The target is a DUF6516 family protein from Bacillaceae.

Target sequence: MENRTYTDVHKLLLPADLPSILEEYKDIFENYGDIYGKDKVYPRMKLTSNLLSVLFPLIEHPVYGKTGLLAIEKYKDEKVTKYMYHWKIIIPKKGKHKQHISAWGNDPHDAKNTPPELQFKSEPHHHHHIPGDWNKRQDNWDVWTLDDAFRFVAHFIRNGEEYKPD

Starting binder: GRRFRRSDLERIAASAPNRDGEPLSPEEQETFVSLAVDLLRALAREPISLRAVREAMRKLRARFSDRGIMELFRYYAELQ

Predicted complex (target, then binder):
Amino acid sequence: MENRTYTDVHKLLLPADLPSILEEYKDIFENYGDIYGKDKVYPRMKLTSNLLSVLFPLIEHPVYGKTGLLAIEKYKDEKVTKYMYHWKIIIPKKGKHKQHISAWGNDPHDAKNTPPELQFKSEPHHHHHIPGDWNKRQDNWDVWTLDDAFRFVAHFIRNGEEYKPD
Amino acid sequence: GRRFRRSDLERIAASAPNRDGEPLSPEEQETFVSLAVDLLRALAREPISLRAVREAMRKLRARFSDRGIMELFRYYAELQ
């Protein structure tokens, strides 16, 4: 059976599908970073020939406060070879702390200091970091592109819904 | 990173196709270069404004192929 793959219909634009992302999700960005002042999340972007790192500030969530989606993509031959999409609390509501909400990547987590039981063994190492415990990982074939990550996150941001993993 | 040069943008415009895959006229090339300058300036802002980037890309996409926009991003990345 054919697995879902990231479509090649748009070709990989460096960076990623940034034009489409900025247009499609414009309703959930915290004013694109154009508002200055206290308690604002500012976008960050680093782009080189083989790396994109972008922080997308998102509109306030009733439970989490001000969050951001951090996208890190590494390129080879105009294709994404490594990725990390990290939805995290940047400016928490009072009495809360910064923490990740959900994250997806393809890092094998096989560094020599990683205990064997925490190493991700499947190929191509697509995985999801479960909220509340960065070391809890599971296979992930639903979120492996920037658009997939935004589709997931946008649901919760648009509806004000707290993510409660099964 | 290095500052961008208009002559480099003119070279990109000279080889960029329109939305039908045809070469750009001299007038279209000048428009492409003008909008490319806007995009590169938006990308270089500190802090970056994602609104400025989106608007610059929207203007380029309205008239020119995504290949031209991709070449502008490649050029920008090479300057870094």
């Amino acid at each position: 059976m054919e697995n879902r793959t990231y479509t090649d219909v748009h070709k990989l634009l460096l960076p990623a599908d940034l034009p489409s992302i900025l247009e499609e999700y414009k309703d959930i960005f915290e004013n694109y970073g154009d508002i200055y002042g206290k308690d604002k999340v500012y976008p960050r972007m680093k782009l080189t020939s083989n790396l994109l790192s972008v922080l997308f500030p998102l509109i306030e969530h009733p439970v989490y406060g001000k969050t951001g989606l951090l996208a890190i993509e590494k390129y080879k031959d105009e294709k994404v070879t490594k990725y990390m999409y990290h939805w995290k609390i940047i400016i928490p509501k009072k009495g809360k702390h910064k923490q990740h909400i959900s994250a997806w990547g393809n890092d094998p987590h096989d560094a020599k200091n990683t205990p064997p039981e925490l190493q991700f063994k499947s190929e191509p190492h697509h995985h999801h970091h479960i909220p509340g415990d960065w070391n809890k990982r599971q296979d992930n074939w639903d979120v492996w592109t920037l658009d997939d990550a935004f589709r997931f996150v946008a649901h919760f941001i648009r509806n004000g819904e707290e993510y409660k993993p099964d | 990173g290095r500052r961008f040069r208009r002559s480099d943008l003119e070279r990109i415009a000279a080889s960029a196709p329109n939305r039908d895959g045809e070469p750009l006229s001299p007038e279209e090339q000048e428009t492409f270069v003008s909008l490319a300058v806007d995009l590169l300036r938006a990308l270089a802002r500190e802090p970056i404004s994602l609104r400025a980037v989106r608007e610059a890309m929207r203007k380029l996409r309205a008239r020119f192929s995504d290949r031209g926009i991709m070449e502008l991003f490649r050029y920008y990345a090479e300057l870094q």

Every structure and outcome here is computed, and none has been confirmed by experiment.

Should the binder carry F73E and Y76M, its predicted affinity falls steeply. Phe73, on the binder's fourth helix, lies against target Pro15, Leu18 and Leu47, while Tyr76 only grazes that same Leu47. The mutant cannot be placed reliably. A carboxylate among nonpolar side chains is the likelier problem, though the mutations are not separated.

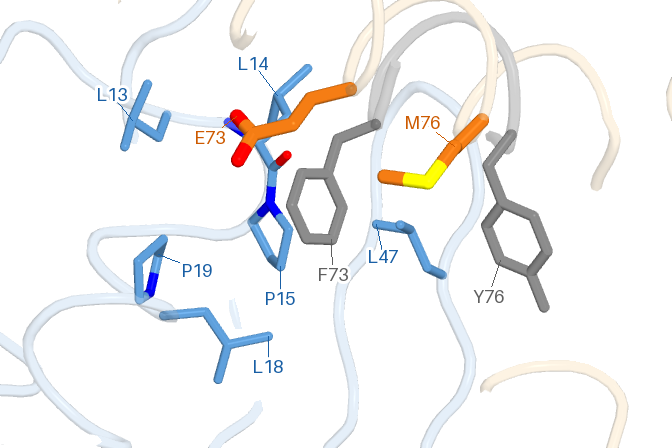
F73E and Y76M near target Pro15, Leu18 and Leu47, with old side chains gray, new ones orange and target residues blue. Throughout, dashed lines are the polar contacts of just the one model drawn; a bond that most other predictions lack is treated as absent in the text.

The F73T substitution greatly enhances predicted affinity. Threonine gives up the ring's contacts with target Pro15 and Leu18 but keeps Leu47. Elsewhere, binder Leu50 trades target Tyr32 for Phe29, binder Arg51 also leaves Tyr32, and binder Ser49 loses its hydrogen bond to target Asp34. A small, uncharged side chain may let the helices settle more comfortably than the ring does. F73T is carried forward.

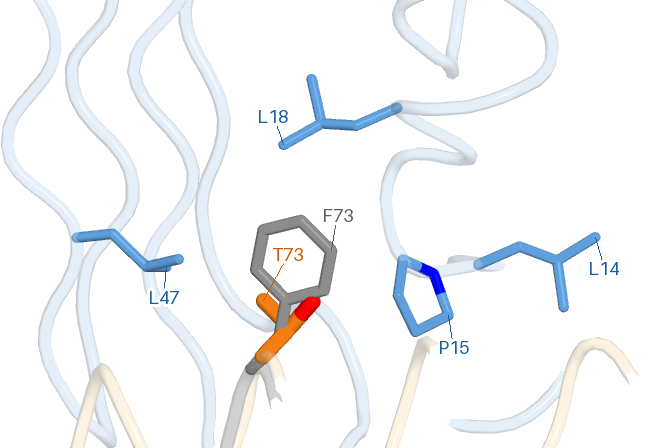
F73T beside target Pro15, Leu18 and Leu47.

If the binder is next given R54K and T73A, it is expected to bind far worse. Arg54, on the third helix, runs along target Leu22, Glu23 and Lys26 and forms a salt bridge with Glu23. Lysine keeps the charge but lacks the broad guanidinium group, and alanine offers target Leu47 less surface than threonine. No dependable complex emerges, and either change could be responsible.

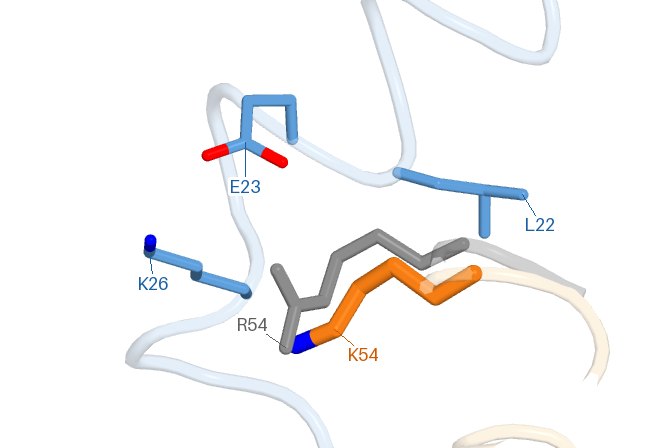
R54K beside target Leu22, Glu23 and Lys26.

With A77Y and Q80E in place, the binder is predicted to bind much worse than the best design so far. Ala77 sits against target Leu47 and Thr48. Tyrosine spreads over target Met45, Lys46 and Leu47 and hydrogen-bonds to the Met45 backbone, while Glu80 loses glutamine's light touch on Leu47 and Thr48. Binder Glu78 gains hydrogen bonds to target Ser49, but binder Ile48 leaves target Arg44, and the salt bridge from binder Arg74 to target Glu78 breaks. The new contacts apparently do not repay the disturbance.

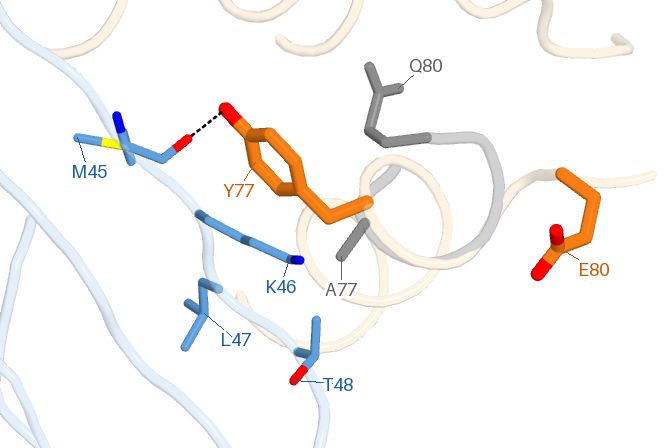
A77Y and Q80E near target Met45, Lys46, Leu47 and Thr48.

Should the binder carry R54S and E78N, its modelled affinity drops sharply. Ser54 still touches target Leu22 but cannot reach Glu23, so the salt bridge goes. Asn78 merely brushes target Ser49, where the glutamate had no lasting contact. The binder also shifts, pulling its Leu50 off target Phe29, Val53 off Leu22 and Arg61 off Pro19. Losing Arg54 is the more natural explanation, although it is not tested alone.

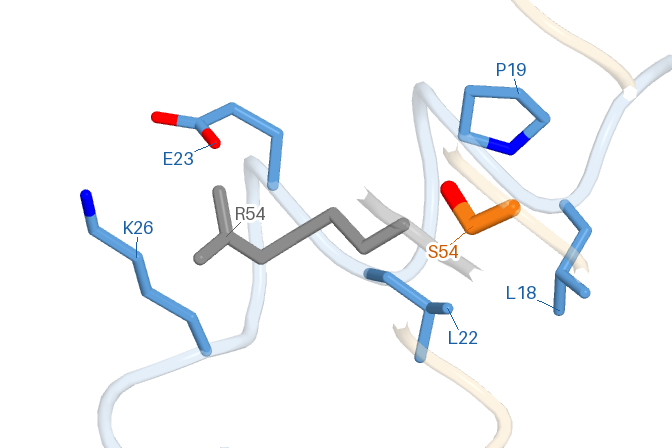
R54S with target Leu22, Glu23 and Lys26.

The V53L and M70T substitutions enhance predicted affinity. Leu53, on the third helix, meets target Leu22 just as valine does, and neither methionine nor threonine at binder position 70 holds a consistent contact. Binder Tyr76 now rests against target Leu47. The longer leucine may fill the nonpolar interface better, but the contacts do not settle which mutation helps. Both are kept in the best design so far.

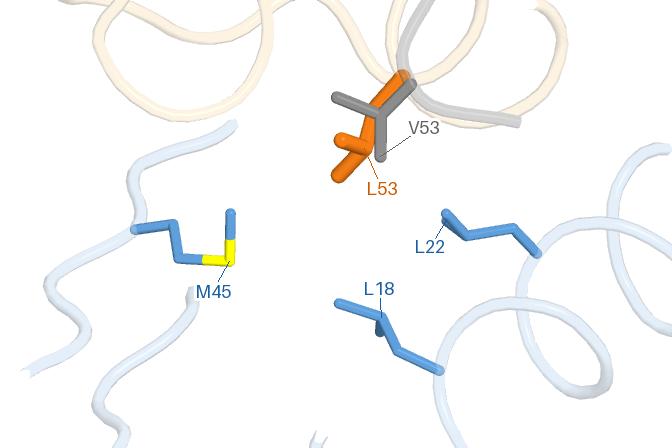
V53L among target Leu18, Leu22 and Met45.

If the binder is given P47G and R61Y, it is expected to bind far worse. Pro47, in the loop before the third helix, rests against target Tyr42, and Arg61, farther along that helix, lies over target Pro19. The mutant finds no convincing position on the target. Glycine removes both a ring contact and a backbone restraint, which could loosen the loop, but Tyr61 may contribute too.

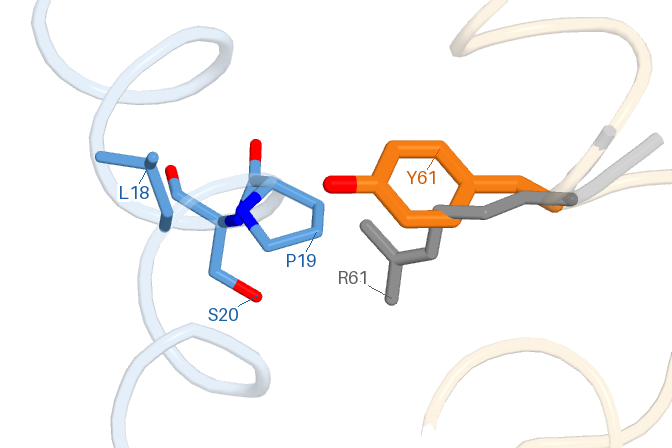
R61Y near target Leu18, Pro19 and Ser20.

With L43F and P47T, the binder is predicted to bind much worse. Leu43, on the second helix, only skims target Met45, and phenylalanine adds bulk there. Threonine replaces the proline facing target Tyr42 with a more polar, less constrained residue. The modelled complex is too uncertain to read new contacts from, so blame cannot be divided.

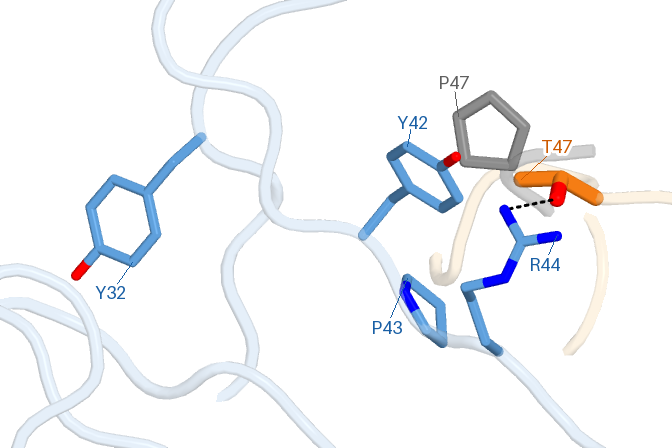
P47T near target Tyr42, Pro43 and Arg44.

Should the binder carry L50E alone, its expected affinity falls steeply. Leu50, at the start of the third helix, nestles among target Leu22, Phe29, Pro43 and Phe56. With glutamate there, no reliable binding mode remains. This pocket is hydrophobic, and a buried carboxylate would probably shed its water without finding a compensating partner.

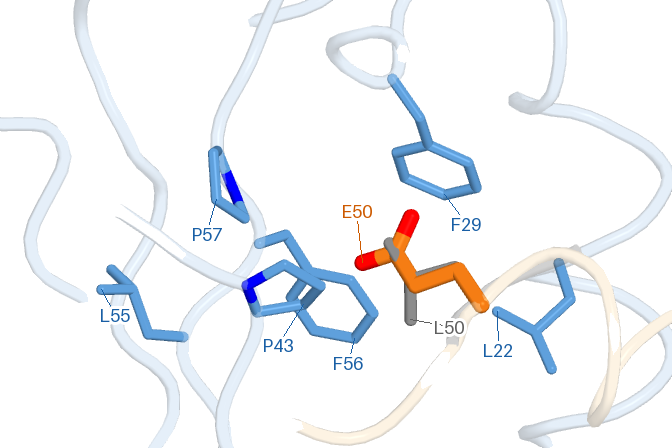
L50E among target Leu22, Phe29, Pro43 and Phe56.

The R61Y and Q80E substitutions greatly reduce predicted affinity. Tyr61 keeps arginine's contact with target Pro19, adds Pro15 and hydrogen-bonds to the Pro15 backbone. Binder Arg2 gains a hydrogen bond to the backbone of target Leu47, while Glu80 again loses the faint contact with Leu47 and Thr48. These contacts do not explain so large a drop. Both mutations remove positive or add negative charge, which may matter, but neither is isolated.

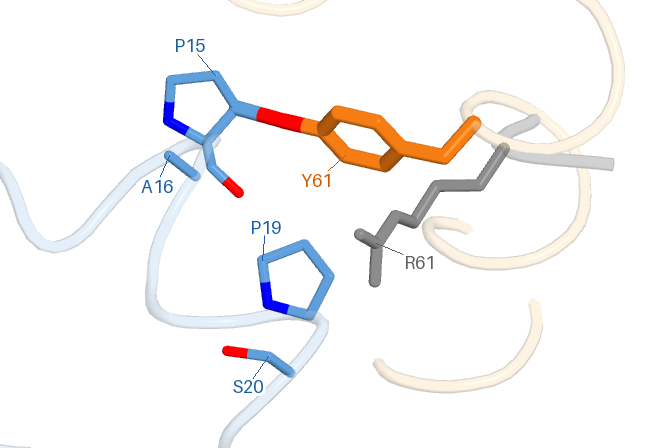
R61Y beside target Pro15 and Pro19.

If the binder is given only P47L, it is expected to bind far worse. Leucine could in principle cover target Tyr42 as proline does, yet the binder no longer docks with any certainty. Hydrophobicity alone is evidently insufficient. Proline's compact ring and restricted backbone probably shape the loop leading to Leu50, which would also fit the glycine and threonine results.

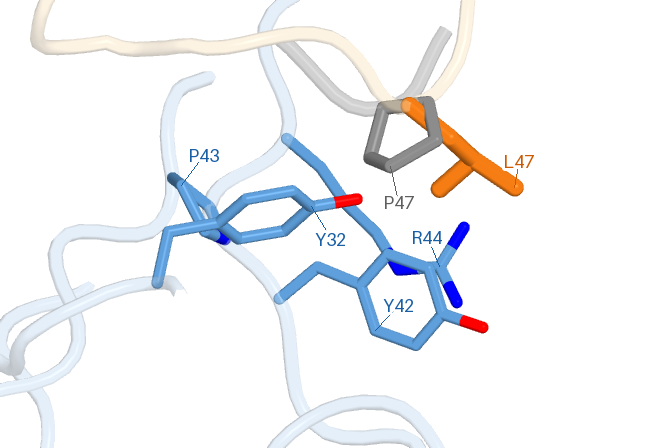
P47L near target Tyr42, Pro43 and Arg44.

With M57I and R74N in place, the binder is predicted to bind worse. Met57, on the third helix, reaches target Leu18 and Pro19, whereas the shorter, branched isoleucine keeps only Pro19. Asn74 gives up arginine's salt bridge to target Glu78 and just brushes target Lys11. Each mutation removes an interaction, so both may share in the decline.

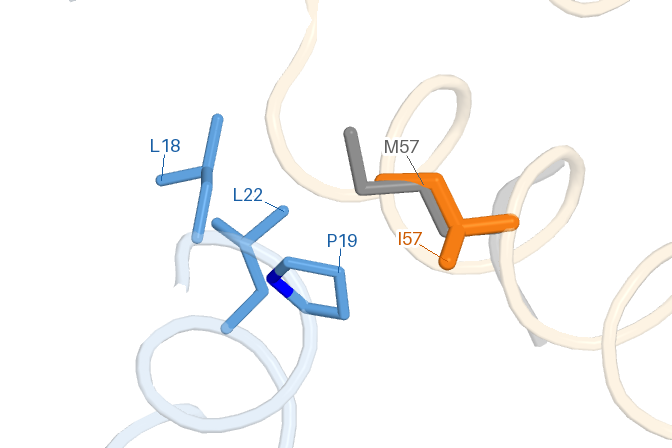
M57I beside target Leu18, Pro19 and Leu22.

Should the binder carry Y76H and A77G, its predicted affinity rises. Near the end of the fourth helix, His76 keeps tyrosine's contact with target Leu47. Gly77 only skims target Leu47, Thr48 and Ser49, where alanine sat against Leu47 and Thr48. Binder Leu53 now also reaches target Met45. Less bulk here may let the binder seat more closely, though the credit belongs to the pair. Both mutations enter the best design so far.

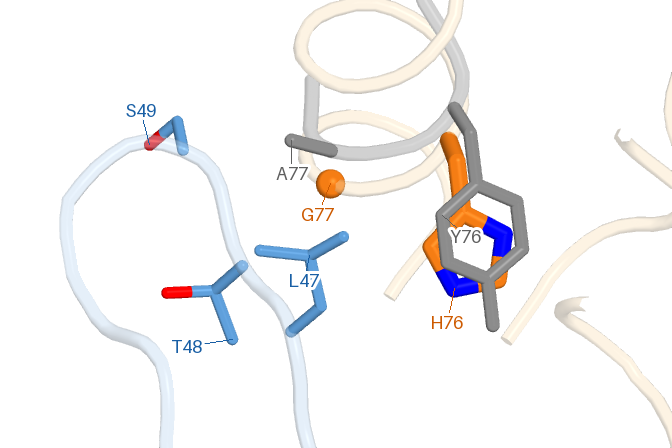
Y76H and A77G beside target Leu47, Thr48 and Ser49.

The P47M and D66Y substitutions greatly reduce predicted affinity. Pro47 by now touches both target Tyr36 and Tyr42, and methionine keeps only Tyr42. Asp66, on the fourth helix, grazes target Leu14, while Tyr66 lies against target Asp17 and Pro19 and hydrogen-bonds to the Ala16 backbone. The binder shifts, and its Ile48 loses target Arg44. This fits a need for proline in the loop, although the new tyrosine could also displace the binder.

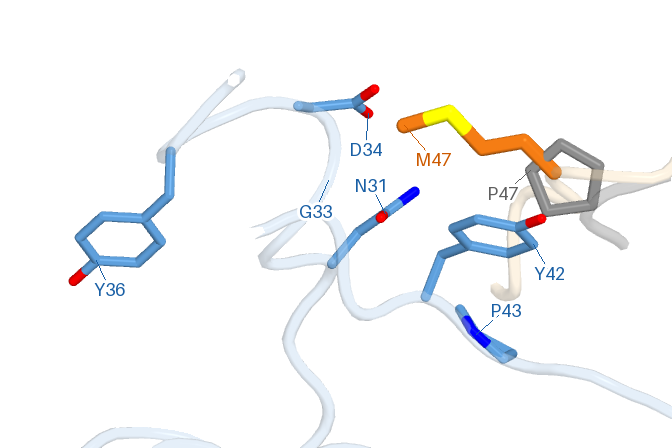
P47M near target Tyr36, Tyr42 and Pro43.

If the binder is given L43G and L53I, it is expected to bind far worse. Leu43 makes only glancing contact with target Met45 and Leu47, while Leu53 sits between target Leu22 and Met45. The mutant yields no trustworthy complex. Glycine may destabilize the second helix, and isoleucine, branched near the backbone like the earlier valine, may fit less well than leucine.

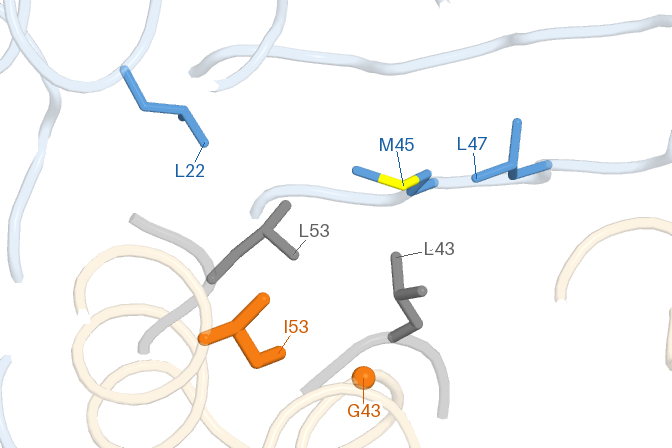
L43G and L53I near target Leu22, Met45 and Leu47.

With L50D and G77A, the binder is predicted to bind much worse. Aspartate replaces the leucine enclosed by target Leu22, Phe29, Pro43 and Phe56, and alanine restores a methyl group near target Leu47 and Thr48. Again the binder cannot be placed with confidence. Earlier designs tolerate Ala77, and Glu50 alone is very damaging, so charge in the pocket is the probable cause.

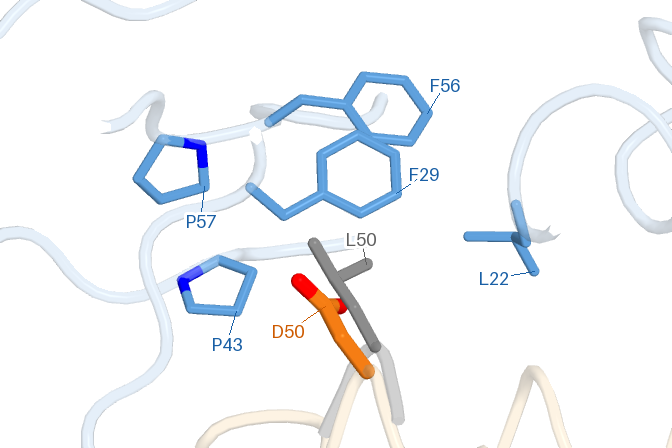
L50D among target Leu22, Phe29, Pro43 and Phe56.

Should the binder carry P47L and G77P, its expected affinity drops sharply. Leucine displaces the proline that meets target Tyr36 and Tyr42, and Pro77 removes a backbone hydrogen-bond donor from the fourth helix, beside target Leu47, Thr48 and Ser49. No well-defined complex results. P47L alone already does this in an earlier design, so the effect of Pro77 is unknown.

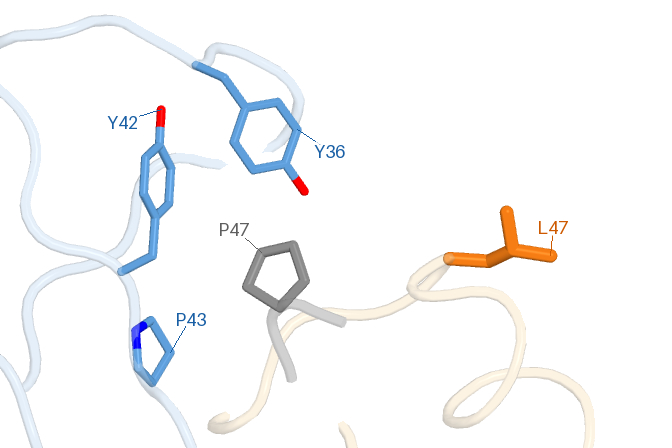
P47L beside target Tyr36, Tyr42 and Pro43.

The best design overall carries V53L, M70T, F73T, Y76H and A77G. It is predicted to bind far better than the starting binder, with a confidently modelled interface.

Final binder: GRRFRRSDLERIAASAPNRDGEPLSPEEQETFVSLAVDLLRALAREPISLRALREAMRKLRARFSDRGITELTRYHGELQ

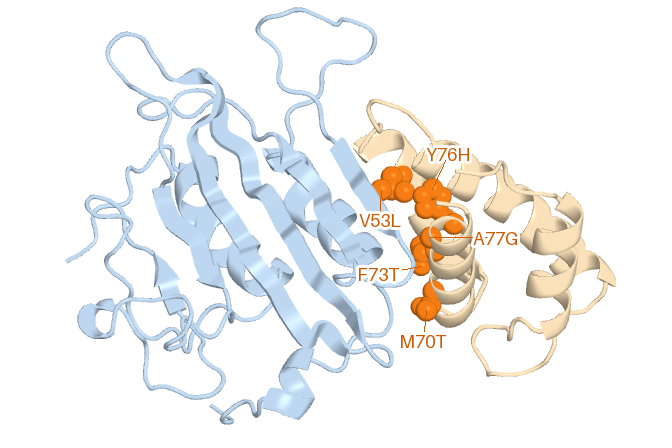
The final complex, with the target pale blue, the binder pale orange and side chains that differ from the start as orange spheres.

The predictions favor a hydrophobic center built on the binder's third helix and the loop before it. Leu50 fills the pocket of target Leu22, Phe29, Pro43 and Phe56, and Pro47 meets target Tyr36 and Tyr42. These positions have the clearest support, from single mutations. Around them, binder Ile48 covers target Pro43, Arg44 and Met45, Leu53 spans target Leu22 and Met45, and Met57 reaches target Leu18 and Pro19.

At the rim, the models favor long, basic side chains on the binder. Arg54 pairs with target Glu23 despite the nearby Lys26, Arg67 and Arg74 pair with target Glu78, and Arg61 lies over target Pro19 and hydrogen-bonds to Ser20, though no arginine is tested alone. On the fourth helix, binder Ile69 touches target Leu14, and modest side chains do best around target Leu47: threonine at 73, with histidine at 76 and glycine at 77 as a pair. The predictions argue against acidic residues at binder position 50, replacing Pro47, or a large ring at 73, and more tentatively against charge at 73 or bulk at 77. Extra contacts from added tyrosines never come with better predicted binding in these designs.